The binder covered a mostly helical surface of UPF0147 protein JJE19_06225, where hydrophobic side chains lay among charged and polar ones beside a short stretch of loop. It was an antibody Fv, numbered here sequentially along each chain rather than by an antibody scheme. All structures and changes in binding were computed, not measured.

Target sequence: MKVADKEEIVKKCTEMLEELMGDITVPRNIRRSTSAVKNKLLNGDDPLAVRVATVISDLDELTANPNVPSHTRALVWSIVSQLETIAVDE

Starting design: VH: EVQLVQSGAEVKKPGSSVKVSCKASGGTSKIYVISWVRQAPGQGLEWMGGILILLETPNYAQKFQGRVTITADESTSTAYMELSSLRSEDTAVYYCARSDYQHLFLLGSWGQGTLVTVSS VL: NFMLTQPHSVSESPGKTVTISCTRSSGSIGSVDVYWYQQRPGSAPTTVIYRNTNRPSGVPDRFSGSIDSSSNSASLTISGLKTEDEADYYCQSEDDSGIILVFGGGTKLTVL

Computed backbone of the complex, before any changes:
């Protein structure tokens, strides 16, 4: 997978995370967790693959939370599926 | 405001394939799903599958797994549904429908429908 | 995988009330949201109820939705029936994973 393809996946996943962060129907602690996930994905000194693996783990934990609305859970699973394509390419 | 425009009616022979397109316009969210729903004459609505346009990731109803392929071109906001190994019971109107982010399970806007007729 | 079961047809007189049931075969109706669509002949469906009980703008308040956990069903209730309500009605939900959508078999409402 080329660097440009990984950057596009990260960009699209970031756009989805930003929608979650601004969704007032989502509980505030969930929106805060989403913001932290976005920051880990975009920022940090670690290589992209390491940041992606961390973000996948955080998102998996988020989907186990019963307070996450069903539409949010479905969207998070879609994000995880996309990020896993980056992780597998390592 | 949301518009879904589908490709025109098709007549097909048994054993062939059909590919129907659905172009979405007028929405404000980048996050939406296009679902494909068919309706045989005198019958009910049947969900075939859907695709999250931004990620181009499809999901399929178990009944159609292996026969249906749903794809998207995010740059043109167009979804496609291809049904293979056509049989006479696949004669139906095929609808696309749009679900926006806040209501990902609501089919809130519908295309005009595409009649696919399978006959020998 | 589960089914949503609706009566094949219902009929009632103008001004009266009708209720259309939607029973989930396995798993809990309470774990998903239920959507209701109206379809007139030759037309695409339109939404009359979303997320169990909510009406879209423009849908009259004589349309209401409810959930009954004890019978594992959802219901669409139409009061003050008008001849224009004669149509096919479908319930629909997502599955517990939020990936798959399921339609009920549909109910033909006749207003006599």
């Amino acid at each position: 997978m080329k660097v440009a393809d990984k950057e596009e996946i990260v960009k699209k996943c970031t756009e989805m995370l930003e929608e979650l962060m601004g969704d007032i129907t989502v509980p505030r602690n969930i929106r805060r967790s989403t913001s932290a996930v976005k920051n880990k994905l975009l920022n940090g000194d670690d290589p992209l693959a390491v940041r992606v693996a961390t973000v996948i783990s955080d998102l998996d934990e988020l989907t186990a939370n019963p307070n996450v609305p069903s539409h949010t859970r479905a969207l998070v699973w879609s994000i995880v599926s996309q990020l896993e394509t980056i992780a597998v390419d390592e | 405001e949301v518009q879904l425009v589908q490709s025109g009616a098709e007549v097909k022979k048994p054993g062939s394939s059909v590919k129907v397109s659905c172009k979405a316009s007028g929405g404000t969210s980048k996050i939406y799903v296009i679902s494909w729903v068919r309706q045989a004459p005198g019958q009910g609505l049947e969900w075939m599958g859907g695709i999250l346009i931004l990620l181009e990731t499809p999901n399929y109803a178990q009944k159609f797994q292996g026969r249906v392929t749903i794809t998207a071109d995010e740059s043109t906001s167009t979804a496609y549904m291809e049904l293979s190994s056509l049989r006479s019971e696949d004669t139906a109107v095929y609808y696309c429908a749009r679900s926006d982010y806040q209501h990902l399970f609501l089919l809130g806007s519908w295309g005009q429908g595409t009649l696919v007729t399978v006959s020998s | 995988n589960f089914m949503l079961t609706q009566p094949h047809s219902v009929s009632e007189s103008p001004g009266k009330t009708v209720t259309i049931s939607c029973t989930r075969s396995s798993g809990s109706i309470g774990s998903v949201d239920v959507y209701w669509y109206q379809q007139r002949p030759g037309s695409a469906p339109t939404t009359v109820i979303y997320r169990n009980t909510n009406r879209p703008s423009g849908v009259p308040d004589r349309f209401s939705g409810s959930i009954d956990s004890s019978s594992n069903s959802a219901s669409l209730t139409i009061s003050g029936l008008k001849t224009e309500d004669e149509a096919d009605y479908y319930c629909q939900s997502e599955d517990d994973s939020g990936i798959i959508l399921v339609f009920g078999g549909g109910t033909k409402l006749t207003v006599l």

Each round modified the best design so far, which I call the template.

Round 1 put arginine in place of heavy-chain Gln102, a CDR-H3 residue that only grazed target Asp23, Thr25 and His71. With arginine there, predicted binding was about the same as for the template, which stayed unchanged. The arginine found no lasting partner, which probably explained the indifference.

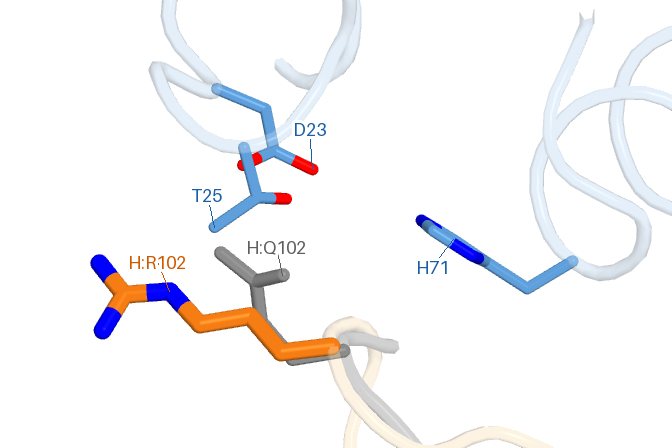
Arginine in place of heavy-chain Gln102 near target Asp23, Thr25 and His71, with the old side chain gray, the new one orange and target residues blue. Each close-up shows one of several predicted models, with close polar atoms joined by dashes; the text counts only contacts that most of the models share.

Round 2 put alanine in place of heavy-chain Leu54 and serine in place of heavy-chain Thr57, both in CDR-H2. The leucine had rested against target Lys12 and Met16, with a backbone hydrogen bond to Lys12, and the threonine against target Gln82. The mutant was expected to bind far less avidly than the template. No reliable complex emerged, but shortening both side chains plausibly cost hydrophobic packing.

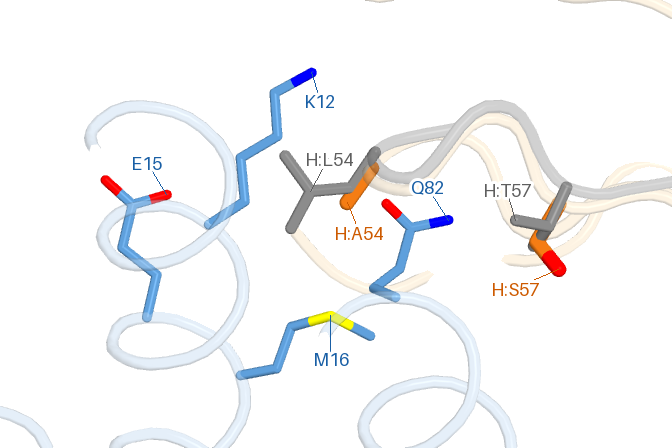
Alanine and serine in place of heavy-chain Leu54 and Thr57, near target Lys12, Met16 and Gln82.

Round 3 changed the heavy chain, with valine in place of Leu52, lysine in place of Tyr101, and phenylalanine in place of both Leu54 and Leu104. Leu52 had shared target Met16 with Leu54, and Leu104 had brushed target His71. Tyr101 had lain against target Glu19, Asp23, His71 and Leu75, hydrogen bonding to Asp23. The variant was modelled as a far worse binder than the template. Its placement was uncertain, and no single substitution could be blamed.

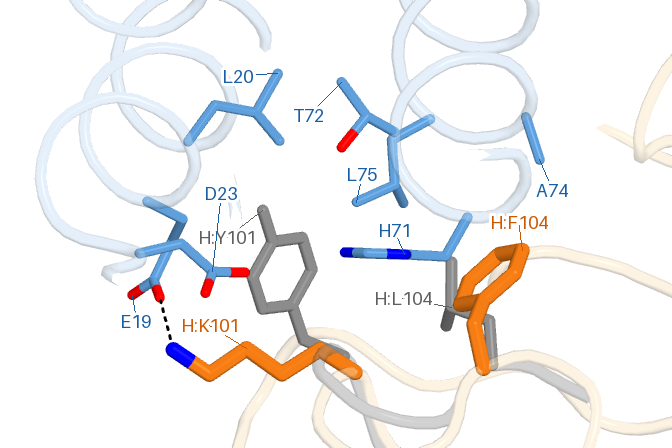
Lysine and phenylalanine in place of heavy-chain Tyr101 and Leu104, near target Glu19, Asp23, His71 and Leu75.

Round 4 revisited those contacts with tyrosine, glutamate and methionine in place of heavy-chain Leu54, Tyr101 and Gln102. It also put methionine in place of light-chain Ser97, which had skimmed target Trp77 from CDR-L3. Introducing these greatly lowered predicted affinity. The new contacts were unresolved, though a glutamate near target Glu19 and Asp23 may have been repelled.

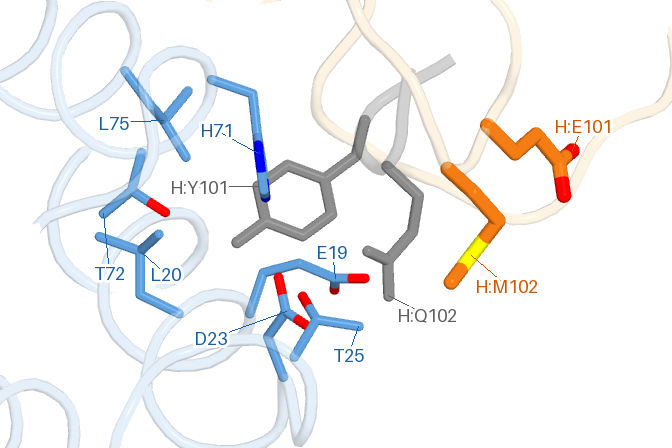
Glutamate and methionine in place of heavy-chain Tyr101 and Gln102, overlaid on the template's pose near target Glu19, Asp23 and His71.

Round 5 put glutamate in place of heavy-chain Lys30 and arginine in place of heavy-chain Ile31, in CDR-H1. The lysine had formed a salt bridge with target Glu15, and the isoleucine had touched target Met16 and Glu19. With both substitutions, computed binding was far weaker than for the template. There was no trustworthy structure, but the charge reversal probably turned attraction into repulsion, and arginine may have suited the methionine poorly.

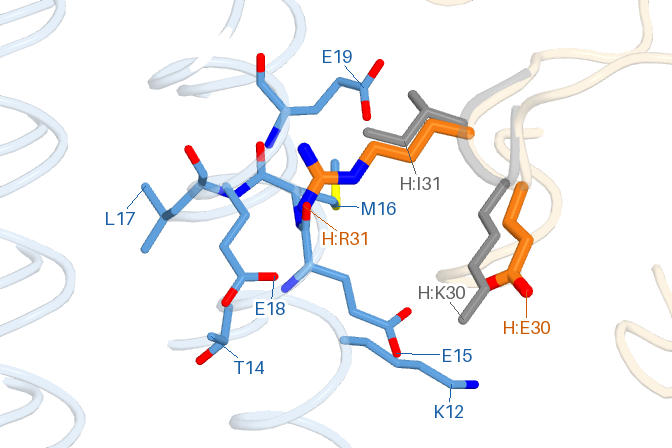
Glutamate and arginine in place of heavy-chain Lys30 and Ile31, overlaid on the template's pose near target Glu15, Met16 and Glu19.

Round 6 put threonine and leucine in place of heavy-chain Ile31 and Phe105, and asparagine and leucine in place of light-chain Asp33 and Gly98. Phe105 had covered target Ser70, His71 and Ala74, Gly98 had just reached that alanine, and Asp33 had no regular partner. The mutant was predicted to bind much less avidly than the template. It could not be positioned reliably, though thinner packing at heavy-chain positions 31 and 105 was one possible cause.

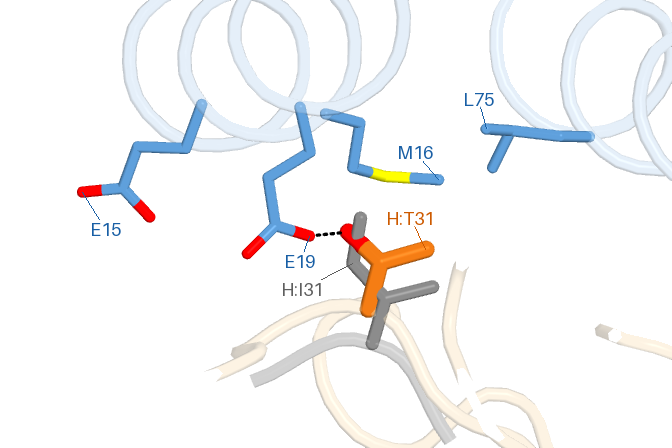
Threonine in place of heavy-chain Ile31, near target Met16 and Glu19.

Round 7 put aspartate in place of heavy-chain Leu54, over target Lys12 and Met16, and histidine in place of the loosely engaged heavy-chain Gln102. By prediction, this variant was a much worse binder than the template. Its binding mode was unclear. A carboxylate is costly to strip of water, so it may have fitted badly against methionine despite the nearby lysine.

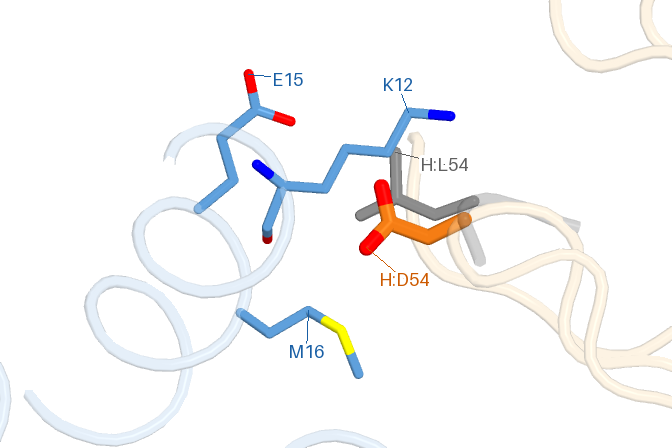
Aspartate in place of heavy-chain Leu54, overlaid on the template's pose near target Lys12, Glu15 and Met16.

Round 8 put lysine in place of light-chain Ser97, at the edge of target Trp77. Introducing it raised predicted affinity, and the variant became the template. The lysine lay against Trp77, suggesting that its long aliphatic stem covered ring surface that serine could hardly reach.

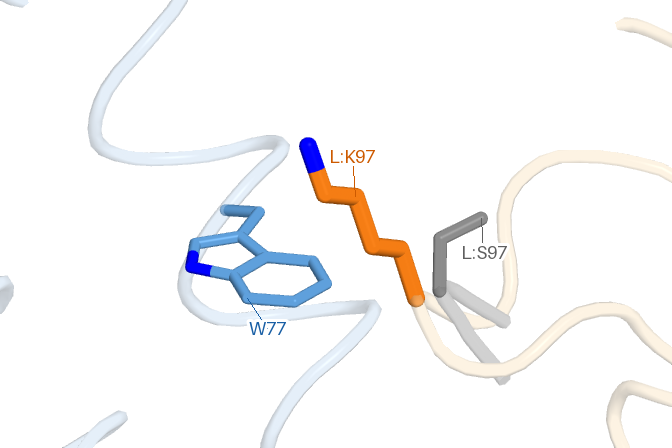
Lysine in place of light-chain Ser97, near target Trp77.

Round 9 put tryptophan in place of heavy-chain Leu55 and tyrosine in place of heavy-chain Thr57. The leucine had nestled among target Lys12, Met16, Ser78 and Gln82, with the threonine also against Gln82. With both aromatics present, modelled binding was far weaker than for the template. No dependable pose resulted, perhaps because the rings were too bulky for the space.

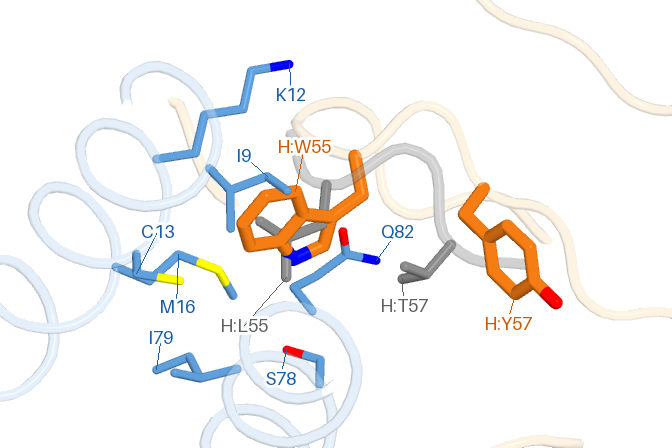
Tryptophan and tyrosine in place of heavy-chain Leu55 and Thr57, near target Lys12, Met16, Ser78 and Gln82.

Round 10 put tryptophan in place of light-chain Lys97, the partner of target Trp77. The mutant was expected to bind about as well as the template, so lysine stayed. The tryptophan leaned on target Arg73 instead, apparently trading one contact for another of similar worth.

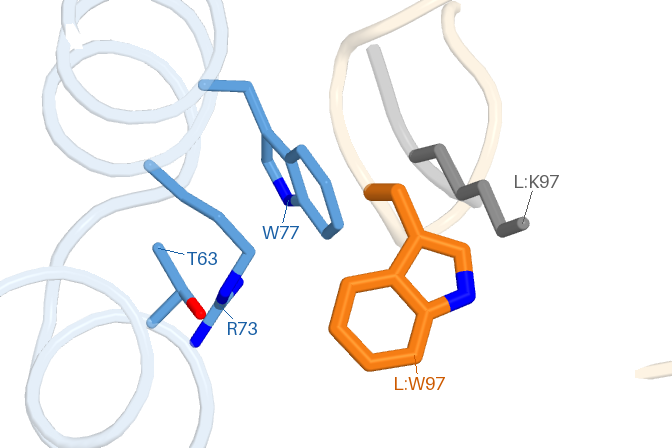
Tryptophan in place of light-chain Lys97, near target Arg73 and Trp77.

Round 11 put histidine alone in place of heavy-chain Leu55, amid target Lys12, Met16, Ser78 and Gln82. The variant was computed to be a far worse binder than the template. Its contacts could not be established, but the result suggested that this niche preferred a nonpolar, leucine-shaped side chain to a polar ring.

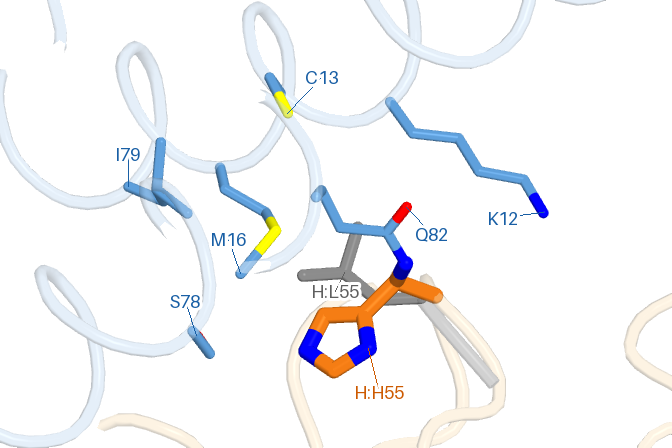
Histidine in place of heavy-chain Leu55, near target Lys12, Met16, Ser78 and Gln82.

Round 12 put phenylalanine, proline and arginine in place of heavy-chain Leu54, Tyr101 and Gln102, and leucine in place of light-chain Asp95. Leu54 had still sat on target Lys12 and Met16, while Tyr101 had touched target Leu20, Asp23, His71 and Leu75 and hydrogen bonded to Asp23. The other two had no stable contacts. Introducing the set raised predicted affinity, making it the template.

Phe54 kept the leucine's contacts and added target Glu15, and Pro101 met target Glu19. Arg102 formed a salt bridge with Glu19, hydrogen bonded to the backbone of target Gly22, touched Asp23 and bonded through its own backbone to His71. Light-chain Leu95 stayed unengaged. Elsewhere, light-chain Asp33 gained a hydrogen bond to target Ser70, while heavy-chain Ile31, Leu52 and Thr57 lost some packing. Arg102 alone had been neutral, and Phe54 had been part of round 3, so context evidently mattered. Proline may have made room for arginine to reach the acidic patch, although no substitution could be credited separately.

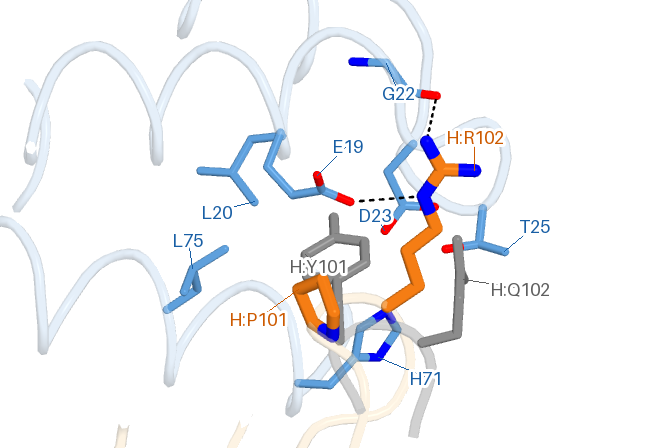
Proline and arginine in place of heavy-chain Tyr101 and Gln102, near target Glu19, Gly22, Asp23 and His71.

Round 13 put proline in place of heavy-chain Arg102, which held that polar network, and serine in place of light-chain Lys97, which lacked a persistent contact in this template. With this pair, predicted binding was weaker than for the template. Proline touched target His71 and kept the backbone bond, but the links to Glu19, Gly22 and Asp23 vanished, and serine only brushed target Trp77. Those losses probably outweighed new packing elsewhere around target His71, Ala74 and Leu75, though serine may have contributed.

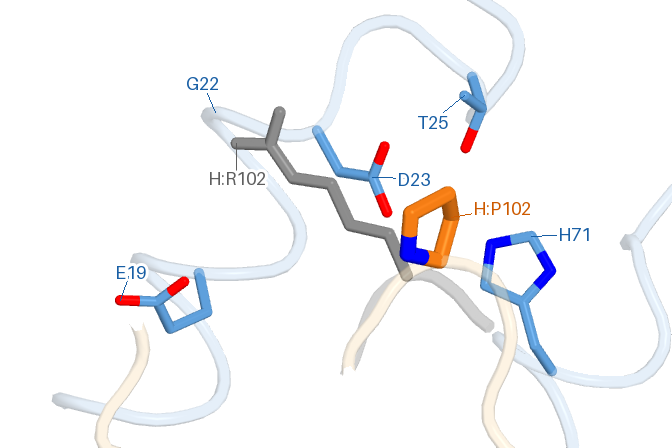
Proline in place of heavy-chain Arg102, near target Glu19, Gly22, Asp23 and His71.

Round 14 put glycine in place of heavy-chain Glu56, which had no settled contact, and isoleucine in place of heavy-chain Leu104, which by then rested on target Leu75. The mutant was expected to bind more avidly than the template, and replaced it. Isoleucine reached both His71 and Leu75 of the target, while glycine found no partner. Light-chain Asp96 gained packing against target Ser70 and a salt bridge with Arg73, as heavy-chain Phe105 left Ser70. Either isoleucine's different branching or glycine's flexibility might have reseated the Fv.

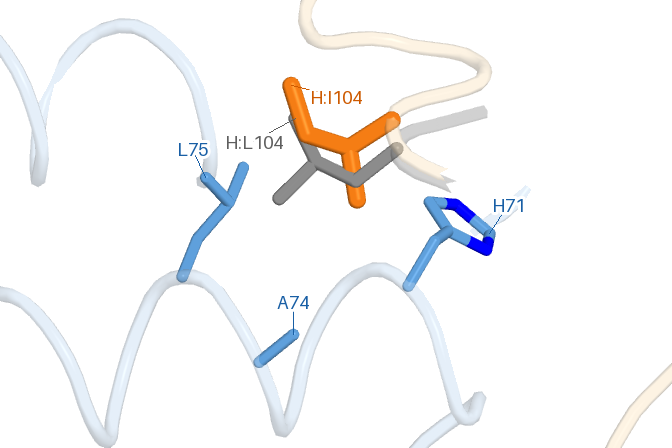
Isoleucine in place of heavy-chain Leu104, near target His71, Ala74 and Leu75.

Round 15 put arginine in place of heavy-chain Phe54, which had spanned target Lys12, Glu15 and Met16. The variant was predicted to be a far worse binder than the template. No convincing complex formed in the model. As with aspartate, a charged group probably could not replace a hydrophobic one here, and Lys12 may have repelled it.

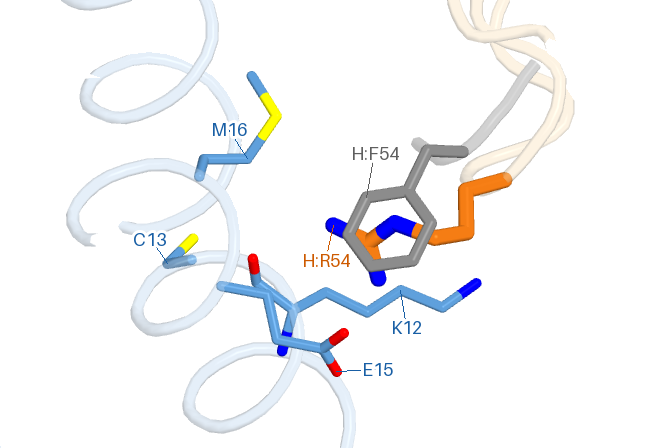
Arginine in place of heavy-chain Phe54, overlaid on the template's pose near target Lys12, Glu15 and Met16.

Round 16 put glutamine in place of heavy-chain Leu55, isoleucine in place of both heavy-chain Thr57 and Pro101, and alanine in place of light-chain Arg51 in CDR-L2. Leu55 had filled its niche, and Pro101 had touched target Glu19. Thr57 had grazed target Gln82, and Arg51 target Thr25 and His71. Introducing these sharply lowered computed affinity.

Gln55 hydrogen bonded to the backbone of target Ser78 but lost Lys12, and Ile101 added target Leu75. Ile57 skimmed target Ser81 and Gln82, and Ala51 had no lasting partner. Heavy-chain Arg102 lost its bond to target Gly22, and heavy-chain Ile31 and light-chain Asp96 lost some packing. A polar residue in the leucine's niche and a loop deprived of proline's rigidity were both plausible causes.

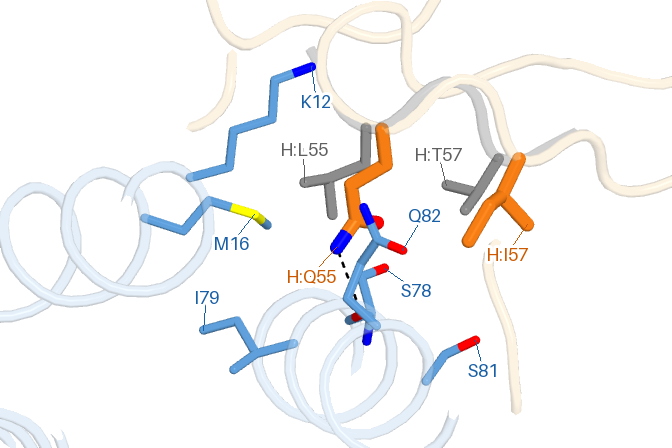
Glutamine and isoleucine in place of heavy-chain Leu55 and Thr57, near target Met16, Ser78 and Gln82.

Round 17 put tryptophan in place of heavy-chain Phe54, on target Lys12, Glu15 and Met16, and phenylalanine in place of light-chain Lys97, which was back against target Trp77. With these in place, modelled binding was weaker than for the template. Tryptophan kept the old contacts and added a hydrogen bond to the backbone of Lys12. However, Phe97 did not hold Trp77, and light-chain Asp96 lost its salt bridge with target Arg73. The light-chain losses seemed the likelier cause, though either substitution could have triggered them.

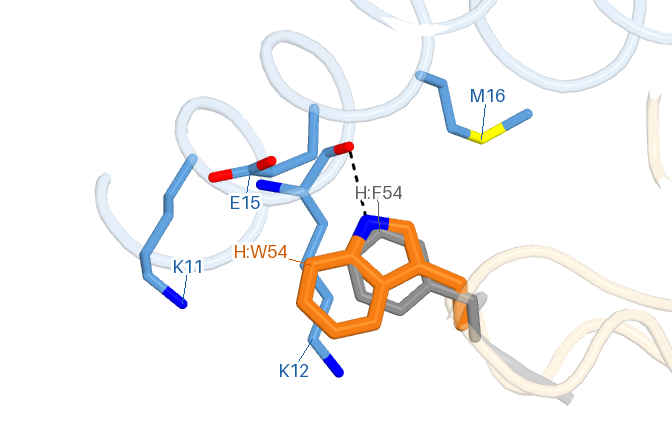
Tryptophan in place of heavy-chain Phe54, near target Lys12, Glu15 and Met16.

The best design overall came from round 14: VH: EVQLVQSGAEVKKPGSSVKVSCKASGGTSKIYVISWVRQAPGQGLEWMGGILIFLGTPNYAQKFQGRVTITADESTSTAYMELSSLRSEDTAVYYCARSDPRHIFLLGSWGQGTLVTVSS VL: NFMLTQPHSVSESPGKTVTISCTRSSGSIGSVDVYWYQQRPGSAPTTVIYRNTNRPSGVPDRFSGSIDSSSNSASLTISGLKTEDEADYYCQSELDKGIILVFGGGTKLTVL

It carried heavy-chain Phe54, Gly56, Pro101, Arg102 and Ile104, with light-chain Leu95 and Lys97. It was predicted to bind far better than the starting design, through a confidently modelled interface.

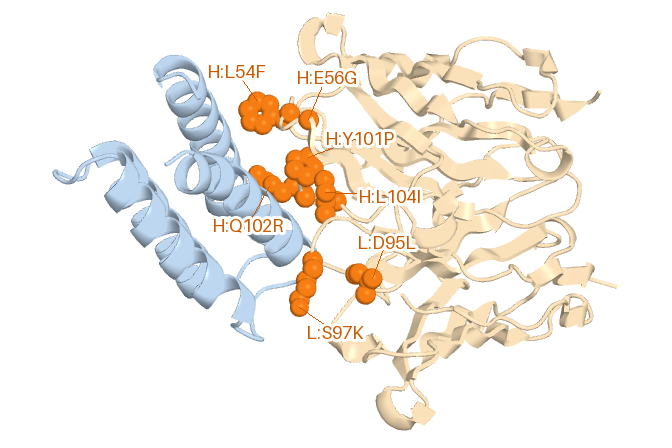
The final complex, with the target pale blue, the binder pale orange and side chains that differ from the start as orange spheres.

The predictions favored hydrophobic cover around target Met16 and Lys12, supplied by heavy-chain Ile31, Phe54 and Leu55. Salt bridges flanked it, from heavy-chain Lys30 to target Glu15 and from heavy-chain framework Glu74 to target Lys12. At target Glu19 and Asp23, they favored heavy-chain Arg102 in company with Pro101, and over target His71, Ala74 and Leu75, the nonpolar heavy-chain Ile104 and Phe105. Light-chain Glu94 and Asp96 offered acidic partners to target Ser70, with Asp96 also pairing with Arg73. Light-chain position 97 did well with lysine against target Trp77, and about equally with tryptophan against Arg73.

The clearest things to avoid, each tested alone, were arginine at heavy-chain position 54 and histidine at 55. Combined substitutions argued more tentatively against a small or acidic residue at heavy-chain 54, a bulky or polar one at 55, a charge at 101, and charge reversal at 30.